Interviewer: The starting design is a 77-residue minibinder against large ribosomal subunit protein uL22 from a Eubacteriaceae bacterium.

Target: MEAKATAKHLRISPIKVKRVIDLIKGKNLKEAKDILEFTSNNRASHYVKKVVNSAAANAENNHNMNLDSLYVFHASANQGKMMRRYKAGSMGRANPIIHRTTHITVVLKERE

Starting binder: HHHHMSRAGRRMVHLTYQKMHRYAKRQLKASKDPKKKAQYKAAIKELRRIRRAASRSNDAAKVIQELLAAVLPVKLQ

Co-folded model of the target and the binder:
């Protein structure tokens, strides 16, 4: 049985999120939360922490799972829709400004 | 060789180190258990070693994993 949470369309690059995700994959939920707290000095850790907390709430409320036995079974940072914006110029070609977005997914499972 | 740790990587290492060092020092001062005091004293020593060695690393993620490994086993026991 799994408990899952996803955050979509986050205005942060997937590379920054993947750096944090690699720290918590396979870790017990308690350890993952501590890792995220010690690295909470950046936006990526903040977003990942929110998704982990949502997945833990789903595990407790919707599946009646024991939080003490949970671990990060899966975590991913997938590139979402790119948003293009053009700066208007009167004298030359408009150059696009590209904003990357990220979807974060966390899946928790009970050990055993 | 131009494979030095990025500015963003150095900043993440620095801030993570500071947070973990502050935590370990607080625990050392607050703990009354001699075994835990010795463990946190050793953790602080290891944190300092990892930070000094970090200047020769081009891999911020590996340094952060080492910092976490120095403290979390004591915290989570």
């Amino acid at each position: 049985m799994e408990a899952k949470a996803t955050a979509k369309h986050l205005r942060i690059s997937p590379i920054k999120v993947k750096r944090v995700i690699d720290l918590i994959k396979g870790k017990n939920l308690k350890e993952a939360k501590d890792i995220l707290e010690f690295t909470s000095n950046n936006r990526a850790s903040h977003y990942v922490k929110k998704v982990v907390n949502s997945a833990a709430a789903n595990a407790e409320n919707n599946h009646n799972m024991n939080l003490d036995s949970l671990y990060v079974f899966h975590a991913s940072a997938n590139q979402g829709k790119m948003m293009r914006r053009y700066k208007a110029g009167s004298m030359g070609r408009a150059n696009p400004i590209i904003h990357r977005t990220t979807h974060i997914t966390v899946v928790l499972k009970e050990r055993e | 060789h131009h494979h030095h740790m990025s500015r963003a990587g150095r900043r993440m290492v620095h801030l993570t180190y500071q947070k973990m060092h502050r935590y370990a020092k607080r625990q050392l001062k607050a703990s009354k258990d001699p075994k835990k005091k010795a463990q946190y004293k050793a953790a602080i020593k290891e944190l300092r070693r990892i930070r000094r060695a970090a200047s020769r690393s081009n891999d911020a993620a590996k340094v952060i994993q080492e910092l976490l490994a120095a403290v979390l086993p004591v915290k989570l026991q």

How does it sit?

Designer: On binder helix 1, Met12 meets target Thr39 and Leu15 meets target Asn41. Binder Lys19, Met20 and Tyr23 gather around target Phe38, with the lysine also bonding to target Glu37 and Ser40. Helix 3 lies across target Leu23, Lys30, Glu31, Asp34, Ile35 and Phe38. Every structure and effect here comes from computational prediction, not measurement.

Interviewer: Binder Leu15 touches target Asn41, and Gln65 touches target Leu23. Verdict on Leu15Phe + Gln65Met?

Designer: Predicted to be detrimental. Both keep their partners and binder Thr16 gains target Thr39, but Leu68 loses target Phe38 and Leu72 loses target Ile35. Helix 3 may sit less snugly, through either substitution.

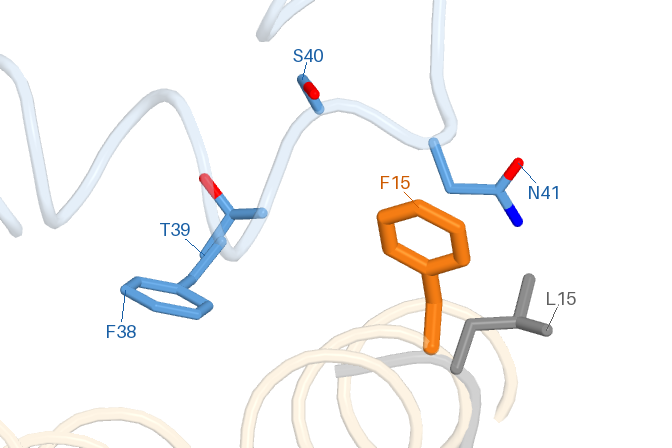
Leu15Phe, old side chain gray and new orange, with target Phe38, Thr39, Ser40 and Asn41 in blue. The close-ups each come from a single predicted structure, whose polar contacts are dashed; the description keeps to bonds found in a majority of the models.

Interviewer: Leu15Val + Lys75Phe changes that leucine and a lysine that touches target Phe38 and salt-bridges target Asp34. Is affinity gained or lost?

Designer: Predicted affinity falls sharply, and no reliable binding arrangement emerges. Phenylalanine cannot form the salt bridge, a plausible cause, though valine may contribute.

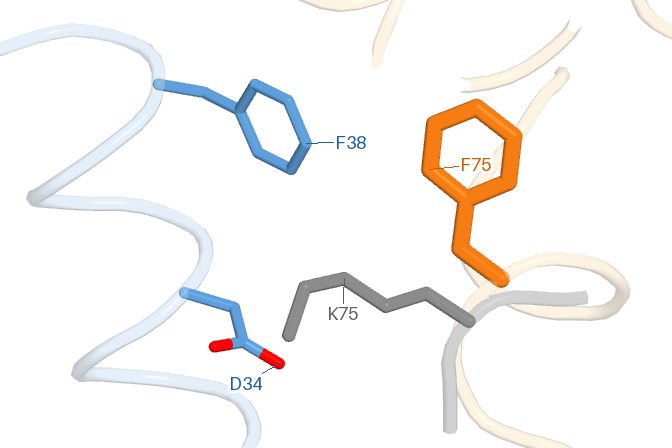
Lys75Phe with target Asp34 and Phe38.

Interviewer: Binder Thr16 grazes target Phe38, Thr39 and Asn41. Is Thr16Arg bad news?

Designer: Yes, very bad for predicted binding. The mutant cannot be placed with confidence, perhaps because arginine is too long for that space.

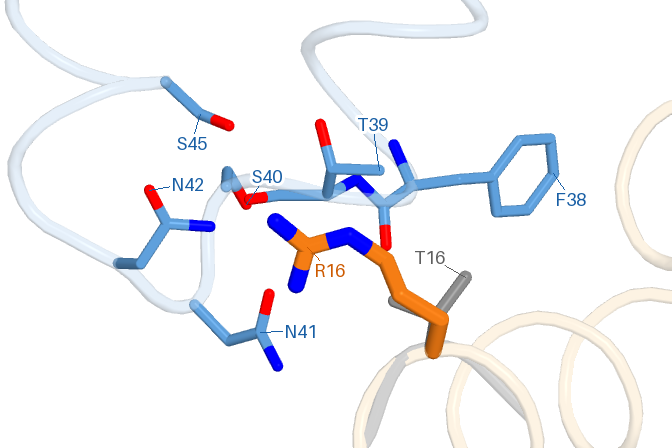
Thr16Arg overlaid on the parent's pose, with target residues including Phe38, Thr39 and Asn41.

Interviewer: Binder Tyr17 and Gln27 lack stable target contacts, while Leu68 rests against target Ile35 and Phe38. Verdict on Tyr17Gly + Gln27Glu + Leu68Phe?

Designer: Neutral in the prediction, so the starting design remains the parent. Phenylalanine keeps both partners, suggesting room for a larger hydrophobic group. Binder Leu72 gains target Glu31, while Lys19 loses its salt bridge to target Glu37.

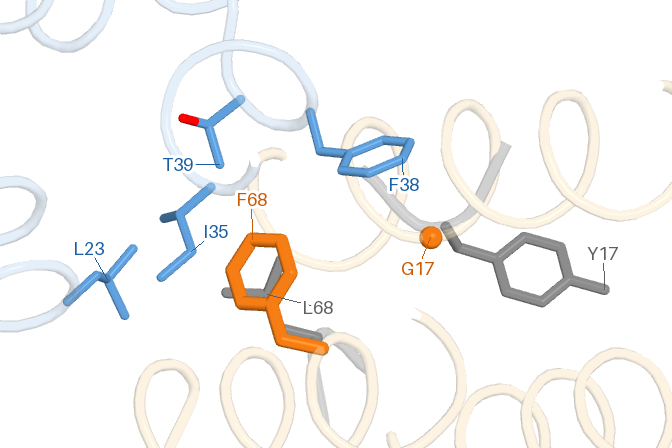
Leu68Phe and Tyr17Gly with target Leu23, Ile35, Phe38 and Thr39.

Interviewer: Binder Gly9 has no regular partner, and Met20 leans on target Phe38. Does Gly9Glu + Met20Leu gain or lose affinity?

Designer: It gains predicted affinity and becomes the parent. Leu20 keeps target Phe38 and Glu9 finds no steady partner, while binder Lys19 loses its salt bridge and Leu68 loses target Phe38. Leucine may suit the ring, and glutamate favors helices more than glycine does, but neither effect is isolated.

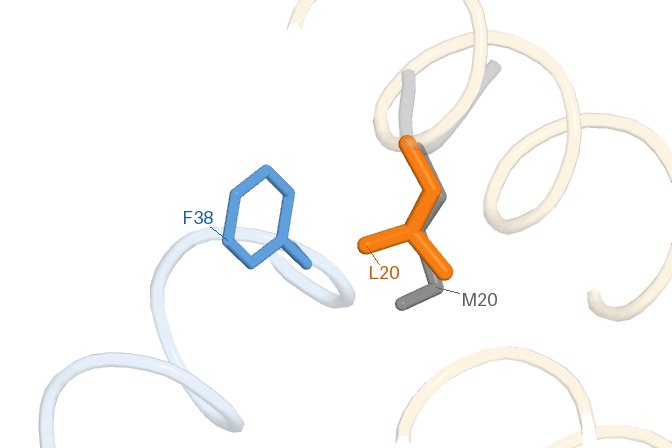
Met20Leu with target Phe38.

Interviewer: Leu15Gly removes the side chain touching target Asn41. Is that bad news?

Designer: Yes, modelled binding weakens. Glycine only brushes target Ser40. Binder Met12 and Thr16 gain contacts, but Lys19 loses its hydrogen bond to target Ser40, Lys75 loses target Phe38, and Leu76 loses target Lys30. The binder may be settling differently.

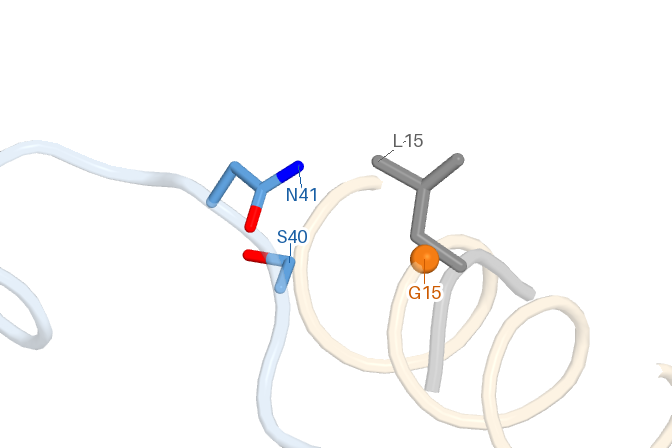
Leu15Gly with target Ser40 and Asn41.

Interviewer: Binder Ile64 sits against target Leu23. Verdict on Ile64Leu?

Designer: Beneficial, as computed, and carried forward. Leu64 keeps that partner, and binder Glu9 now reaches target Arg19. Leucine's different branching probably suits the helix or this hydrophobic patch better.

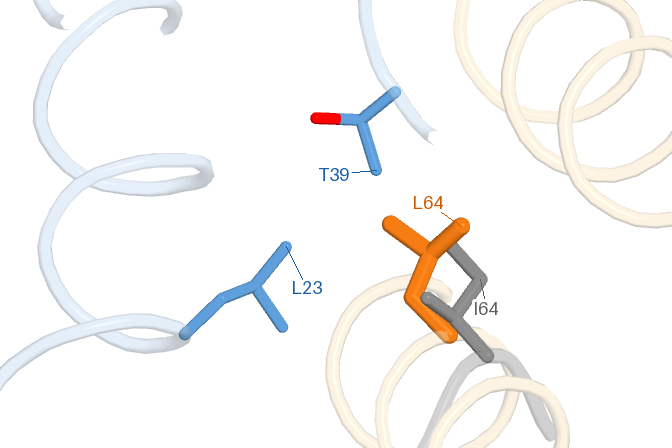
Ile64Leu with target Leu23 and Thr39.

Interviewer: Binder Leu67 makes no lasting target contact. Does Leu67Met gain or lose affinity?

Designer: Neither; predicted affinity is conserved, and the parent stays. Methionine also sits off the interface, which may explain the tolerance, although binder Lys19 loses its contact with target Asn41.

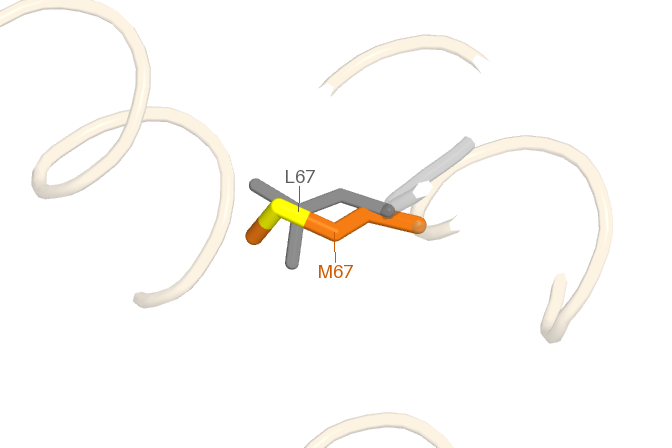
Leu67Met, with no target residue near enough to draw.

Interviewer: Binder Leu15 touches target Asn41, while Ala38 and Ser55 on helix 2 have no steady target partners. Is Leu15Gly + Ala38Lys + Ser55Pro bad news?

Designer: No, it's good news for predicted binding, and all three enter the parent. Gly15 skims target Phe38 and Asn41, and the other two stay off the interface. Binder Thr16 gains target Thr39, while Lys19 settles against target Ser40 and loses its hydrogen bond to the target Glu37 backbone. Leu15Gly alone hurts the earlier parent, so context seems to matter, but the contacts don't explain the gain.

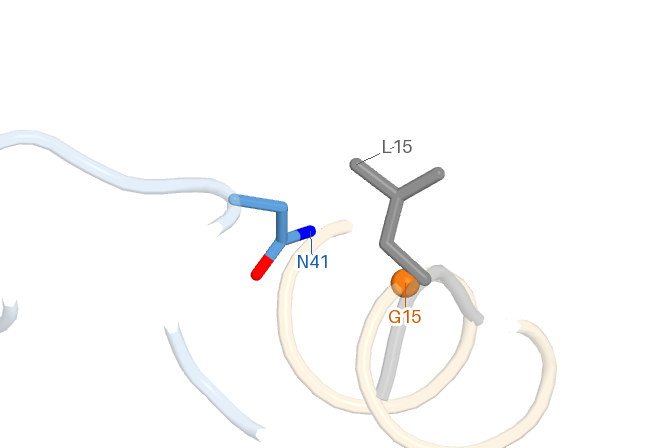
Leu15Gly with target Asn41.

Interviewer: Binder Leu72 presses against target Phe38. Verdict on Leu72Gln?

Designer: Strongly detrimental in the prediction, with no dependable pose. A polar amide is probably a poor replacement for leucine beside that aromatic ring.

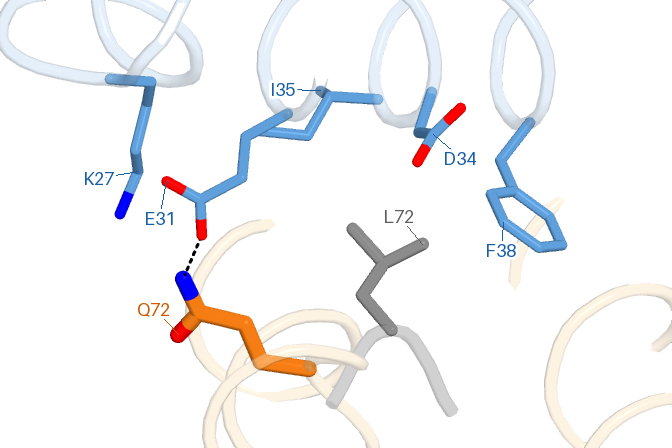
Leu72Gln with target Lys27, Glu31, Asp34, Ile35 and Phe38.

Interviewer: Binder Met12 now contacts target Arg19 and Thr39. Does Met12Leu gain or lose affinity?

Designer: Neither; expected affinity holds, and the parent keeps methionine. Leucine only grazes target Thr39 and Asn42, suggesting that methionine's closer packing is dispensable.

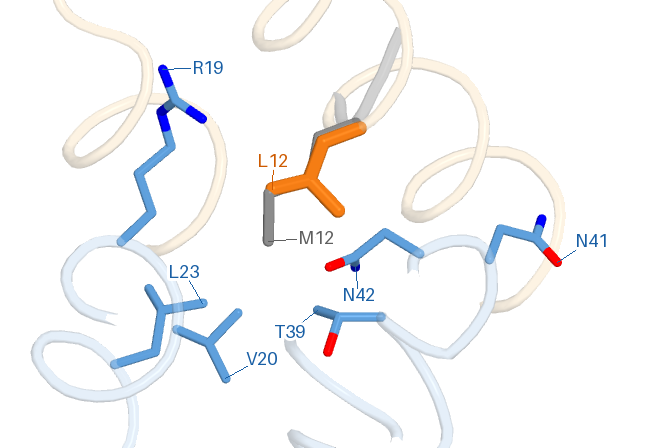
Met12Leu with target residues including Arg19, Thr39 and Asn42.

Interviewer: Met12Leu + Ile50Leu also changes a helix 2 residue with no stable target contact. Is that bad news?

Designer: Neither good nor bad, as modelled, so the parent stands. Leu12 rests on target Asn42 and Leu50 stays off the interface. Both conservative changes appear tolerated.

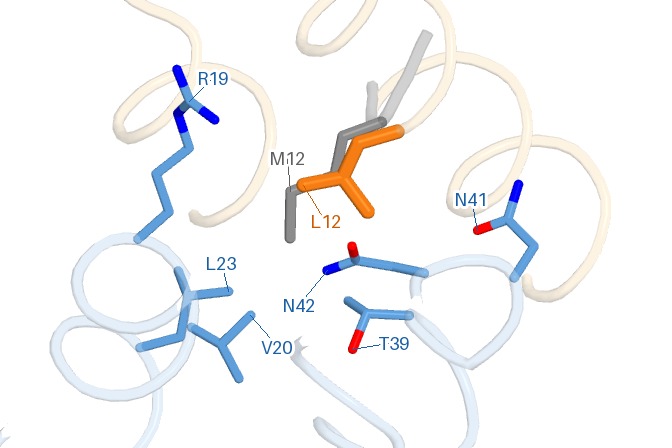
Met12Leu with nearby target residues including Arg19, Thr39 and Asn42.

Interviewer: Binder Ala61 lightly touches target Leu23. Verdict on Met12Leu + Ala61Thr?

Designer: Predicted to be neutral, and not kept. Leu12 meets target Arg19, while Thr61 brushes target Arg19, Asp22 and Leu23, probably too lightly to matter.

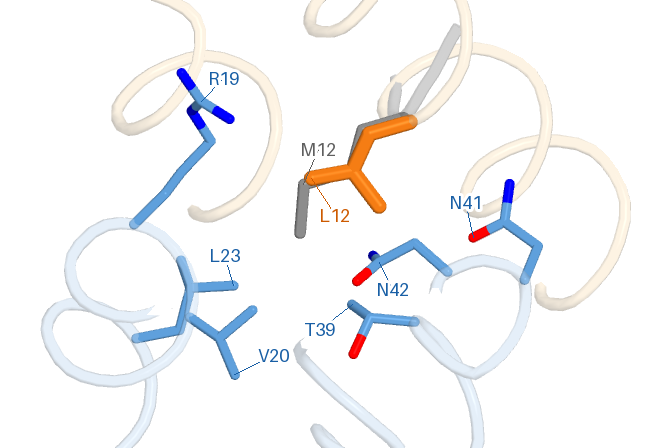
Met12Leu with target residues including Arg19, Leu23 and Thr39.

Interviewer: Ala8Ser + Ala61Thr + Pro73Ser changes that same alanine and two residues without regular target partners. Is affinity gained or lost?

Designer: Neither; computed affinity is about level, and the parent is unchanged. Ser8 skims target Arg19, Thr61 skims target Asp22 and Leu23, and Ser73 finds no partner. These peripheral positions seem to accept small polar groups.

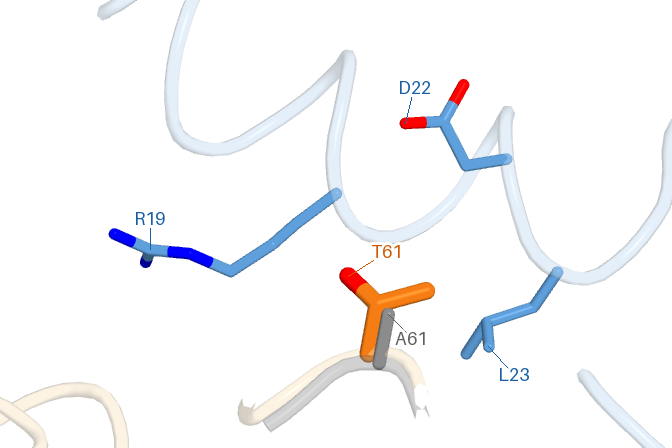
Ala61Thr with target Arg19, Asp22 and Leu23.

Interviewer: Binder Ala8 has no steady partner, Leu72 touches target Phe38, and Lys75 holds target Asp34 and Phe38. Is Ala8Tyr + Leu72Asn + Lys75Tyr bad news?

Designer: Yes, predicted binding is far worse, with no trustworthy placement. Removing both a hydrophobic contact and a salt bridge is the likely cause, though the substitutions cannot be separated.

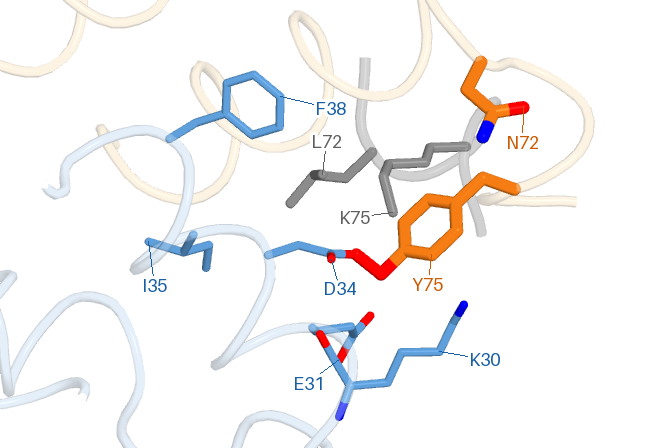
Lys75Tyr and Leu72Asn with target Lys30, Glu31, Asp34, Ile35 and Phe38.

Interviewer: Binder Gly15 grazes target Phe38 and Asn41, Leu72 meets target Phe38, and Leu76 lies against target Lys30 and Glu31. Verdict on Gly15Leu + Leu72Tyr + Leu76Pro?

Designer: Severely detrimental, by prediction, and the pose is uncertain. Tyrosine may crowd the interface and proline may disrupt the end of helix 3, but no single substitution can be blamed.

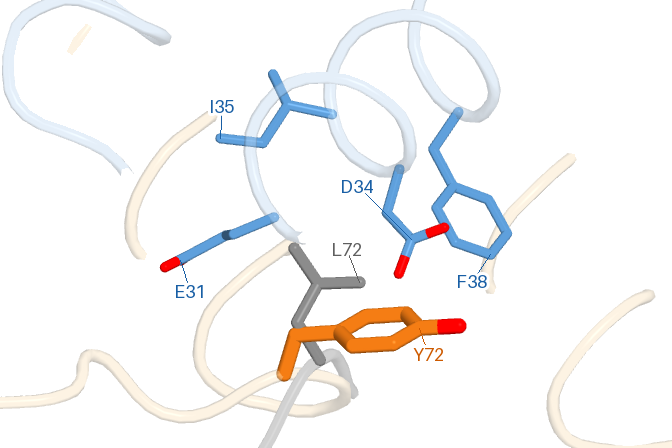
Leu72Tyr overlaid on the parent's pose, with target Glu31, Asp34, Ile35 and Phe38.

Interviewer: Which design is best overall?

Designer: The one carrying Gly9Glu + Leu15Gly + Met20Leu + Ala38Lys + Ser55Pro + Ile64Leu. Its predicted binding is far better than the starting design's, and its interface is modelled with confidence.

Final binder: HHHHMSRAERRMVHGTYQKLHRYAKRQLKASKDPKKKKQYKAAIKELRRIRRAAPRSNDAAKVLQELLAAVLPVKLQ

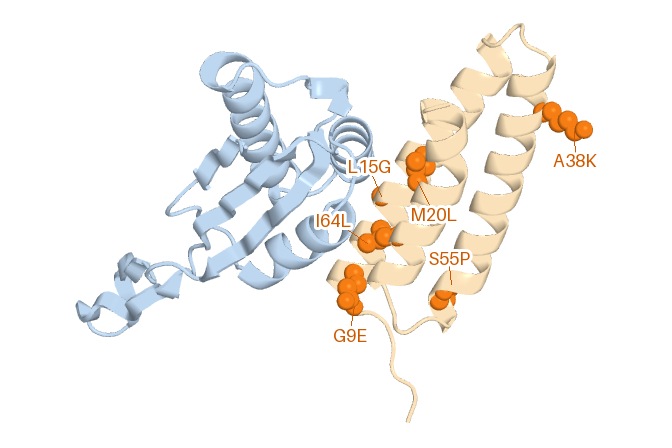
The final complex, target pale blue and binder pale orange, with side chains that differ from the start as orange spheres.

Interviewer: What does this target want from a binder?

Designer: The predictions favor hydrophobic packing around target Phe38, from binder Leu20, Tyr23 and Leu72, extended over target Leu23 and Ile35 by binder Leu64 and Leu68. Two binder lysines flank that ring and add polar links, Lys19 to target Ser40 and Lys75 to target Asp34. At the edges, binder Glu9 meets target Arg19, Leu76 meets target Lys30 and Glu31, and position 12 accepts methionine or leucine.

They also favor keeping the compact binder Thr16 against target Thr39, and avoiding arginine there or a polar side chain at binder position 72. Aromatics at 75 and proline at 76 look risky too, though they appear only alongside other substitutions. Glycine at 15 is unfavorable alone on an earlier parent, so its place in the best design is no general recommendation.